# Fitting a minibinder to an Rrf2 family regulator

The target is an Rrf2 family transcriptional regulator from Rhodospirillales, or possibly one domain of it. The binder is a helical protein of 74 residues. All structures and binding effects described here are inferred by computation, not observed in experiments.

Target sequence: MRVSSKGRYAVAAIVFLAKRGVKTPLSLRQIADFQAISLSYLEQLFSKLRAAGIVKSIRGPGGGYILSRSPNKILISDIISAVEDPIPERKLNKTDTNVLWEALGNQIFGFLRSISVEDICEQRIETTETAVYDNSSSFAIAR

Starting binder sequence: RSSYESQMKSIFKEIEGFGLPPSTIRMLRRMADAAEKSGNLAAIVFFILSAYSIVDDDDDDDDEEAFLFFLRRL

Co-folded model of the target and the binder:
């Protein structure tokens, strides 16, 4: 499986959709305007996302697209798999480059399988400065 | 949840092993720094997706601009 601009825009579109409201349909025009990409390109992406069961269309006035399931059940790897074509024959013969590509690909998709759309919408980068230090009315610094 | 930043850095270290042009490494470093500074998981994900695309295609000039565009939308 490869990653291209299709994957990036698809992830951005799904995150935008999830942040604007899980039950509030957004038209492709609204999404395309936010991402500054052509409506035609976005239609191609959403055709694949709908076929993969990640989004569904809502007909009528105020219609558009919503997520088909909860954001915590949509992994980033699911989105990439839905919109990216299978890897064609490799550009190079079976060389050291192919070994590096396999290792890199495995590491990246391991990472992407661990992340849901909800994780992106709600989660900051984990650090020692997270909400654990802010879970009470006092910041530890006062003491 | 051992740190998405740590995973990003590990992946970037792997990418540095591909013998990319120094200008490409500098570009990827700027993008990684921007993702880290943002404090946002989406930025890390977008960096990883962009970096892999760059390594695969020997990239065009627009990938950093596209990445920064997405970052500003977060």
């Amino acid at each position: 499986m490869r990653v291209s601009s299709k994957g990036r825009y698809a992830v951005a579109a799904i995150v935008f959709l999830a942040k604007r409201g899980v039950k509030t349909p957004l038209s492709l025009r609204q999404i395309a305007d936010f991402q500054a990409i052509s409506l035609s390109y976005l239609e191609q992406l959403f055709s694949k996302l709908r076929a993969a069961g990640i989004v569904k269309s809502i007909r009528g006035p105020g219609g558009g697209y919503i997520l088909s399931r909860s954001p915590n059940k949509i992994l980033i790897s699911d989105i990439i798999s839905a919109v990216e074509d299978p890897i064609p024959e490799r550009k190079l013969n079976k060389t050291d480059t192919n070994v590096l590509w396999e290792a890199l690909g495995n590491q990246i998709f391991g990472f992407l399988r661990s992340i849901s759309v909800e994780d992106i919408c709600e989660q900051r980068i984990e650090t020692t400065e997270t909400a654990v230090y802010d879970n009470s009315s006092s910041f530890a610094i006062a003491r | 949840r051992s740190s998405y930043e740590s995973q990003m850095k590990s992946i970037f270290k792997e990418i540095e092993g591909f013998g990319l042009p120094p200008s490409t490494i500098r570009m990827l470093r700027r993008m990684a720094d921007a993702a880290e500074k943002s404090g946002n998981l989406a930025a890390i994900v977008f960096f990883i997706l962009s970096a892999y695309s760059i390594v695969d295609d020997d990239d065009d000039d627009d990938d950093e601009e596209a990445f920064l565009f997405f970052l500003r939308r977060l």

In the starting model, binder helices 1 and 3 lie against a largely hydrophobic surface. From helix 1, Y4, Q7, I11, I15 and F18 cover a stretch running from target L100 to I115. From helix 3, L41, V45, I48, L49 and Y52 share that stretch and extend the interface to target V3, R8, I80 and I120. Binder helix 4 sits near target R8, Y9, A12 and F34.

Every swap is made in the binder, and each variant is compared with the current lead, the best design up to that point.

## 1. L41Y, S50Y and V55I

After L41Y, S50Y and V55I, the predicted affinity for the target is far lower. The variant cannot be placed reliably, so its contacts are unknown.

All three positions lie in helix 3. In the lead, L41 rests against target I115, D119 and I120, S50 grazes target R8, and V55 meets target W101. Two bulky tyrosines may crowd this face, but no single swap can be blamed.

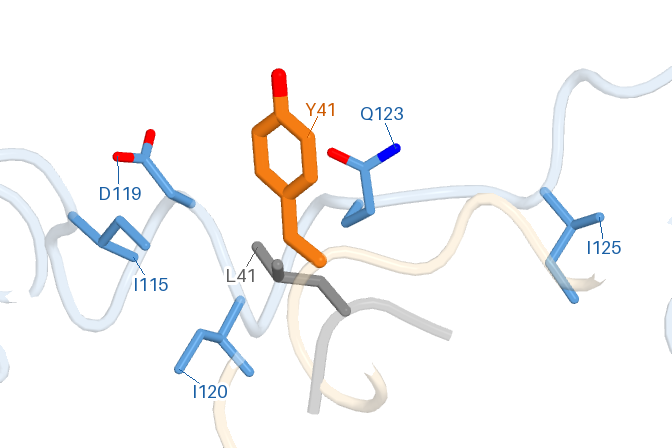
L41Y beside target I115, D119 and I120, with the old side chain gray, the new one orange and target residues blue. Only one of the repeated predictions is pictured each time, with dashes for its possible hydrogen bonds; the text counts only contacts that most of the models share.

## 2. A66E

Bearing the A66E substitution, the binder is predicted to bind more strongly, and it becomes the current lead.

A66, in helix 4, has no lasting contact with the target. Glutamate reaches far enough to form a salt bridge with target R8, and it both hydrogen-bonds to and leans against target Y9. These additions probably outweigh the loss of the salt bridge between binder R1 and target E126.

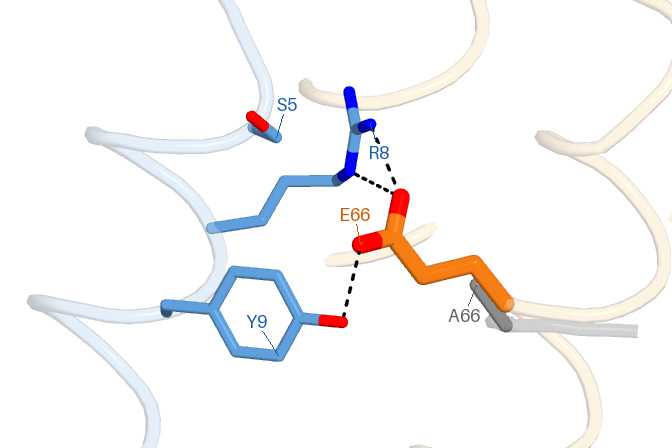
A66E with target S5, R8 and Y9.

## 3. A34H

Variant A34H is predicted to preserve affinity, and the lead stays as it is.

Neither alanine nor histidine at this helix 2 position holds a contact with the target, which plausibly explains the tolerance. Binder L74 picks up a contact with target V15, to no evident benefit.

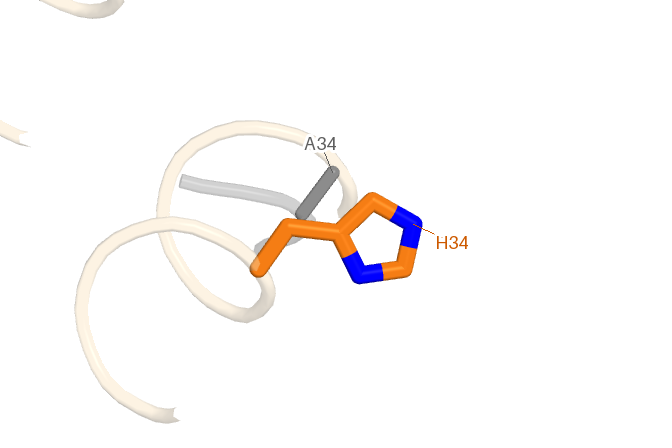
A34H, with no target residue near enough to be drawn.

## 4. E14T, L49I, D62E and L74Q

Once E14T, L49I, D62E and L74Q are made, the modelled interaction is strengthened. All four are carried forward.

In helix 1, E14 only skims target L104 and Q107. Threonine, with a methyl and a hydroxyl, suits this mixed pair: it sits against the leucine and hydrogen-bonds to the glutamine. In helix 3, I49 keeps target V3, R8 and I80 while trading L112 for G7. In helix 4, E62 forms a salt bridge with target R8 as binder D63 loses its own. Q74, in a loop, merely brushes target A12 and F34.

Binder S50 also gains a hydrogen bond to target R8. The credit belongs to the four swaps as a group.

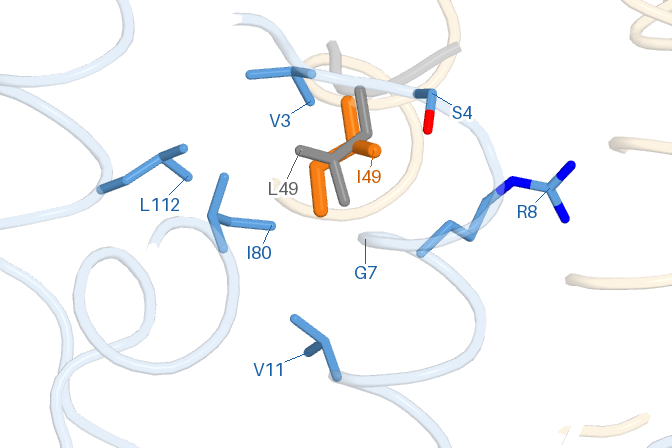
L49I among target V3, G7, R8, I80 and L112.

## 5. S10P, F18L, D60V and F70Y

The variant with S10P, F18L, D60V and F70Y is predicted to perform worse than the current lead and is set aside.

Proline removes the hydrogen bond from S10 to target Q107 and may distort helix 1. Further along that helix, L18 keeps target L100 and W101 but falls short of L104. In helix 4, F70 lies against target R8, Y9 and A12, whereas tyrosine keeps only a faint contact with A12. Loop position 60 stays clear of the target. Any of these losses could contribute.

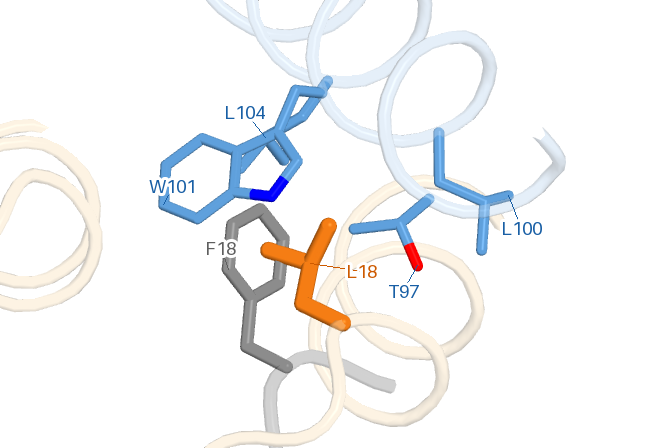
F18L facing target L100, W101 and L104.

## 6. Y52R

After Y52R, the computed affinity is about the same, so the lead keeps its tyrosine.

Y52, in helix 3, spreads across target R2, V3, W101, L104 and I108. Arginine retains only I108, perhaps through the nonpolar stem of its side chain. Binder I49 also loses target V3, and binder D56 loses its salt bridge to target K91. The contacts do not explain why this costs so little, and they show that a well-connected residue can be replaceable.

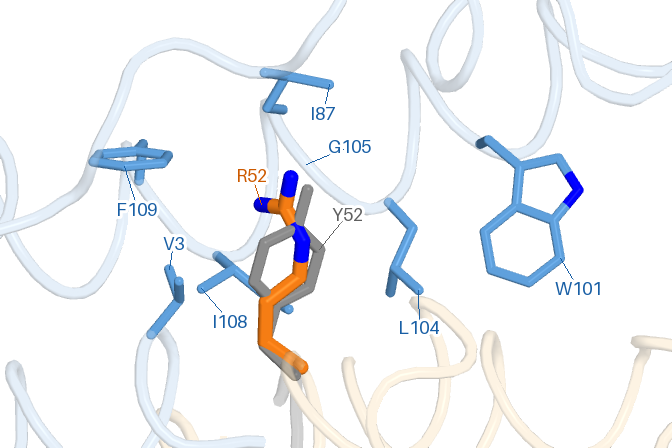
Y52R near target V3, W101, L104 and I108.

## 7. N40D

Bearing N40D, the binder is expected to bind with essentially unchanged strength. The swap is not kept.

In the loop before helix 3, N40 touches target Q123. Aspartate instead forms a salt bridge with target R124, while the bridge from binder E62 to target R8 disappears. The changes may cancel, or both bridges may be worth little in competition with water.

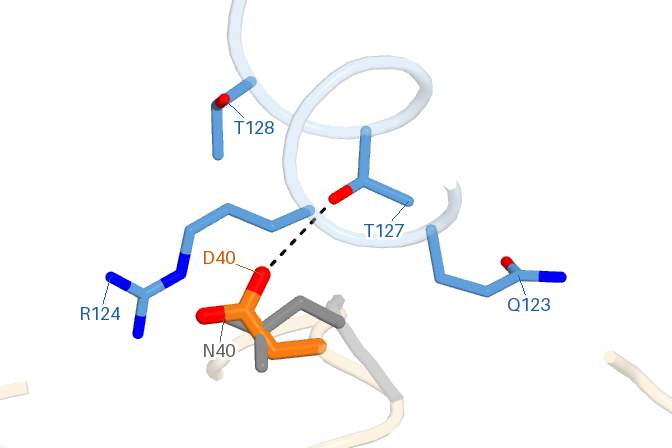
N40D beside target Q123 and R124.

## 8. F46S, I49E, D56F and E62D

The variant combining F46S, I49E, D56F and E62D is predicted to lower affinity sharply, and it yields no trustworthy binding arrangement.

In the lead, F46 covers target R8, V11 and A12, and I49 fits among target V3, G7, R8 and I80. Serine removes a broad nonpolar surface, and glutamate brings charge into a mostly nonpolar site, so both are plausible causes. However, D56F also removes the carboxylate paired with target K91, and E62D shortens the one paired with target R8. The lead stands.

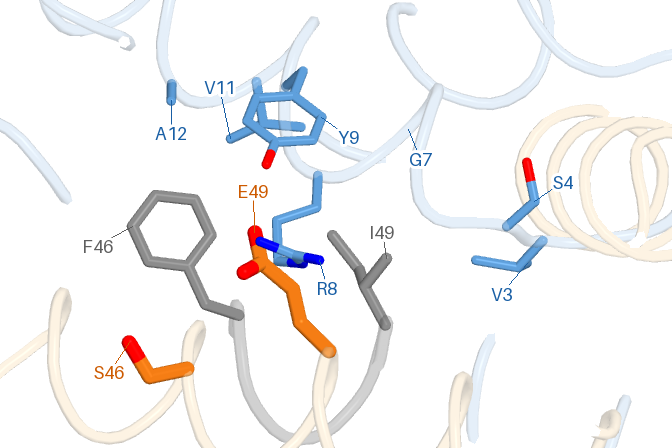
I49E and F46S laid onto the earlier design's pose, near target V3, R8, V11 and A12.

## 9. R1I, I11L, L41M and V45G

Once R1I, I11L, L41M and V45G are made, the predicted interaction is severely undermined. With no dependable model of this complex, we can reason only from the lead, which is retained.

There, R1 hardly reaches target R143, but I11 meets target Q107, I108 and F111. L41 and V45 together cover target I115 and I120, with V45 also against F111. Glycine probably leaves a cavity and loosens helix 3, while the swaps at 11 and 41 reshape nearby packing. Their separate effects are unknown.

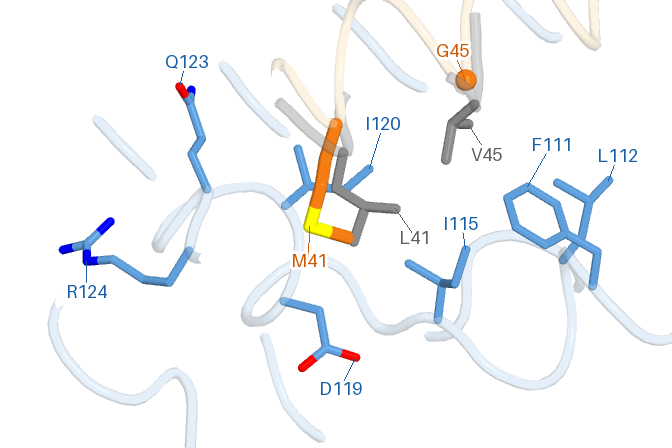
L41M and V45G laid onto the earlier design's pose, by target F111, I115 and I120.

## 10. R1E, G17K and I48V

Against the target, the variant with R1E, G17K and I48V performs better in the predictions and becomes the current lead.

G17 is only marginally in touch with target L100. Lysine supplies a side chain that lies against that leucine, and it generally suits a helix better than glycine does. V48 keeps the contacts of I48 with target I108 and F111, while E1 has no stable target partner. G17K offers the simplest explanation, but it is not tested alone.

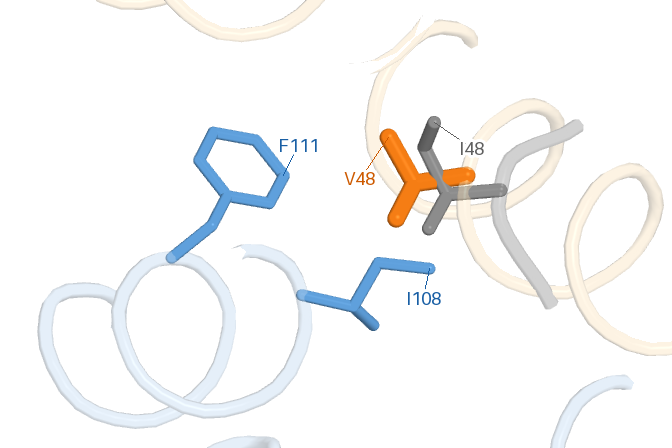
I48V against target I108 and F111.

## 11. L41F, Y52K and F70V

After L41F, Y52K and F70V, the predicted affinity is lower, and the lead is unchanged.

F41 keeps the partners of L41 and adds target Q123. K52 hydrogen-bonds to the backbone of target M1 but gives up R2 and W101, and the smaller V70 loses target A12. Elsewhere, binder Y4 loses target I115 and binder I44 loses target F111, which suggests a less snug fit. Since arginine is tolerated at 52, positive charge there is unlikely to be the whole explanation.

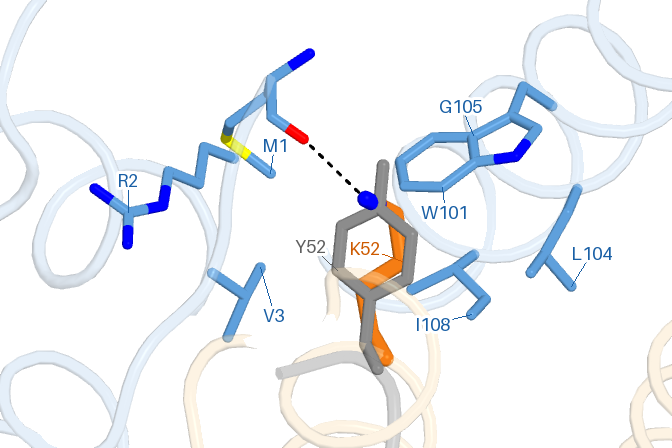
Y52K with target M1, V3, W101, L104 and I108.

## 12. A34H, D56I and F70S

Bearing A34H, D56I and F70S, the binder is predicted to bind less strongly, so none is adopted.

H34 again stays off the target, and its neutral result on its own points toward the other two swaps. I56, in helix 3, moves from target W101 to I87. S70 holds none of the contacts that phenylalanine makes with target R8, Y9 and A12. The binder also shifts on the target, and its Y52 loses target V3 and W101.

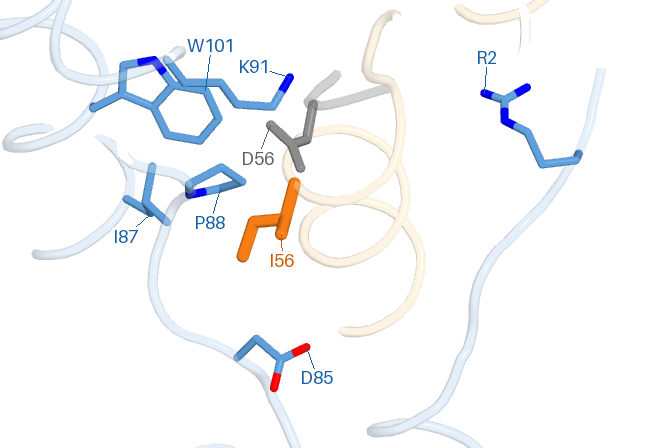
D56I near target I87, K91 and W101.

## 13. K17Y, L41Y, S50G and F70H

The variant with K17Y, L41Y, S50G and F70H is computed to be strongly affinity-lowering. Its position on the target is uncertain, and the lead stays.

The swaps alter residues that meet target L100 (K17), I115 and I120 (L41), R8 (S50), and Y9 and A12 (F70). Both variants containing L41Y fare very badly, hinting that a large ring with a hydroxyl fits poorly there. Both also change position 50, however, so the cause remains open.

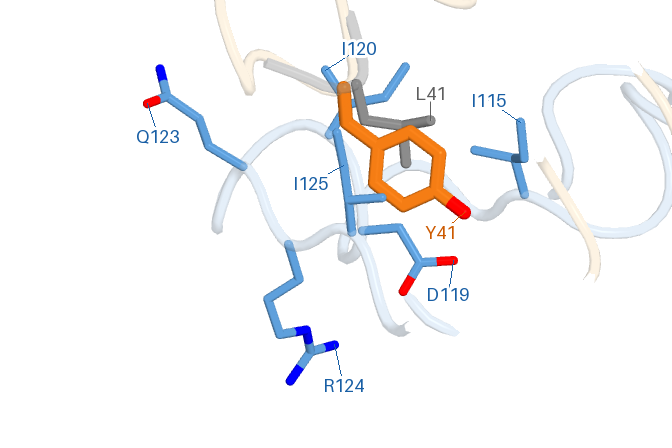
L41Y with target I115, D119, I120 and Q123.

## 14. V55Q

Once V55Q is made, the modelled interaction is undermined, and valine is retained.

V55 rests against the ring of target W101. Glutamine leaves that contact, and its backbone instead hydrogen-bonds to the backbone of target R2. Binder I49 also loses target V3. Because this swap stands alone, the penalty is its own, probably because the new hydrogen bond does not repay the lost nonpolar packing.

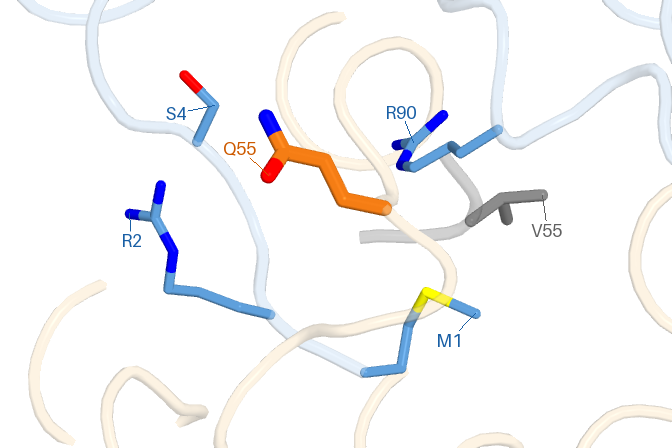
V55Q near target M1 and R2, with the old binder laid onto the new pose.

## 15. E5W, Q7W and Y52Q

The variant with E5W, Q7W and Y52Q is predicted to do worse than the current lead and is dropped.

In helix 1, position 5 remains out of contact, while W7 adds target Q107 and I108 to the existing contact with F111. Q52 hydrogen-bonds to the backbone of target V3 but loses R2, W101 and L104. Meanwhile binder Y4 loses target I115, and binder V45 loses target F111. The large ring at 7 may gain its contacts at its neighbors' expense.

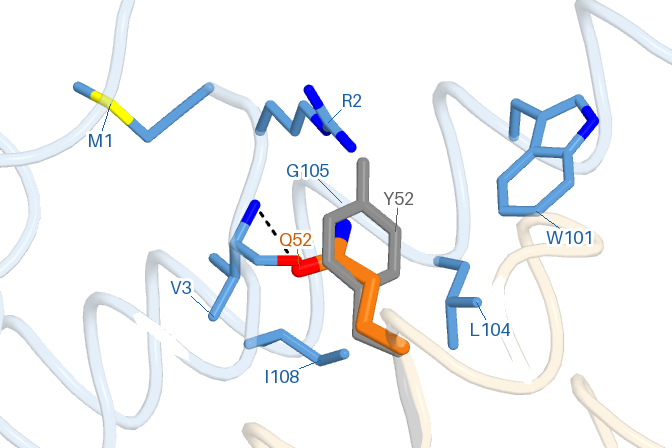
Y52Q near target V3, W101, L104 and I108.

## 16. E1I, L41I and S50Q

After E1I, L41I and S50Q, the expected affinity is lower. The lead remains in place.

Position 1 makes no lasting contact either way, and Q50 keeps the hydrogen bond to target R8 while also lying against it. The visible loss is at 41, where isoleucine keeps target I115 and gains Q123 but misses D119 and I120. Leucine and isoleucine are the same size, so branching may matter here, though the swap is not isolated.

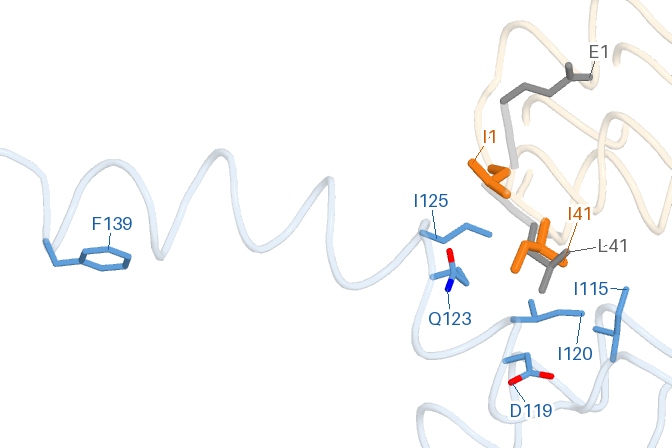
L41I and E1I, with target I115, D119, I120 and F139.

## 17. D57H

Bearing D57H, the binder is predicted to bind about as strongly as before, and the swap is not taken up.

D57, at the end of helix 3, forms salt bridges with target R2 and K91 in the starting design, but has no steady partner in the current lead. Neither does histidine, so there is probably little to lose. Gains elsewhere, including a salt bridge from binder D56 to target R90, bring no clear advantage.

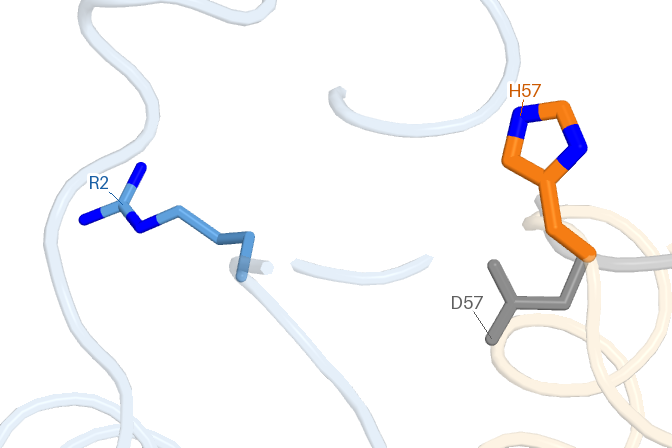
D57H near target R2.

## 18. E1R, V48A, S50T and Y52H

The variant with E1R, V48A, S50T and Y52H is predicted to be affinity-lowering, leaving the lead as it is.

R1 just brushes target E126, and T50 preserves the hydrogen bond to target R8. H52 keeps most of tyrosine's partners and hydrogen-bonds to target W101 and the backbone of V3. A48, however, loses target F111 and scarcely reaches I108. A gap in this hydrophobic patch is a reasonable, though unproven, cause.

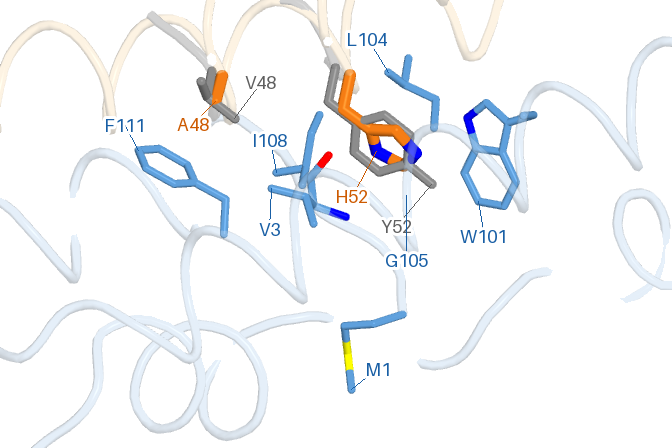
Y52H and V48A with target V3, W101, I108 and F111.

## 19. E5V

Once E5V is made, the computed interaction is preserved at about the level of the current lead, which keeps its glutamate.

Neither side chain at this helix 1 position engages the target, so valine presumably has no surface to bury against it. Binder R73 loses its contact with target A36 at no apparent cost.

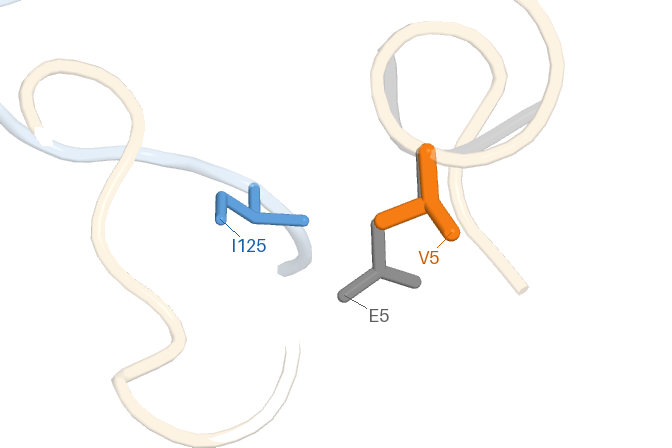
E5V with target I125.

## The final design and what the target asks for

The best design is variant 10, which is predicted to bind far better than the start and has a confidently modelled interface. It carries R1E, E14T, G17K, I48V, L49I, D62E, A66E and L74Q.

Final binder sequence: ESSYESQMKSIFKTIEKFGLPPSTIRMLRRMADAAEKSGNLAAIVFFVISAYSIVDDDDDDEDEEEFLFFLRRQ

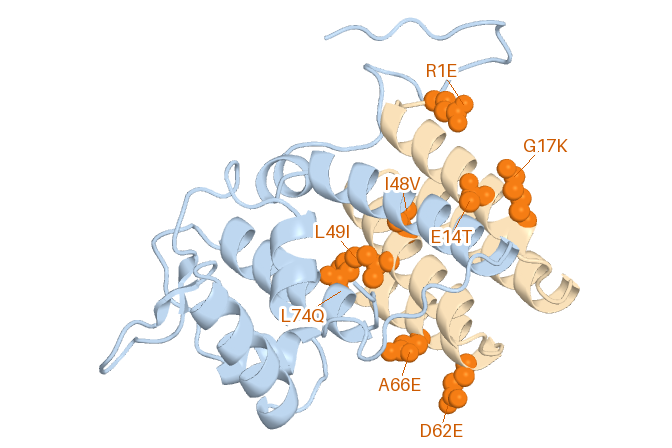
The final complex, with the target pale blue, the binder pale orange and side chains that differ from the start as orange spheres.

The predictions favor a close-fitting nonpolar face on binder helices 1 and 3. I11, I15 and F18 cover target L100, W101, L104 and I108. L41, V45 and V48 cover target I108, F111 and I115, with L41 reaching I120. F46, I49 and F70 enclose the region around target R8 and A12. Every variant replacing L41 or F70 is predicted to be weaker, although always with other swaps present. The most direct evidence is at 55, where valine is preferred to glutamine beside target W101. Y52 has broad contacts, yet arginine can stand in for it.

Around this face, the predictions favor small hydroxyl side chains at 10 and 14 for target Q107, serine at 50 for target R8, and lysine at 17 beside target L100. Glutamate at 66 is the one improvement shown in isolation, although its contacts with target R8 and Y9 are not steady features of the final model. Binder positions 5, 34, 40 and 57 each tolerate the single swap tried.

The predictions generally disfavor variants that hollow out the nonpolar face at 45, 46 or 48, put charge at 49, crowd position 41, or place proline or glycine within the binding helices. These warnings come from combined swaps and are therefore tentative. They suggest preserving the hydrophobic fit first, then adding polar contacts at its edge.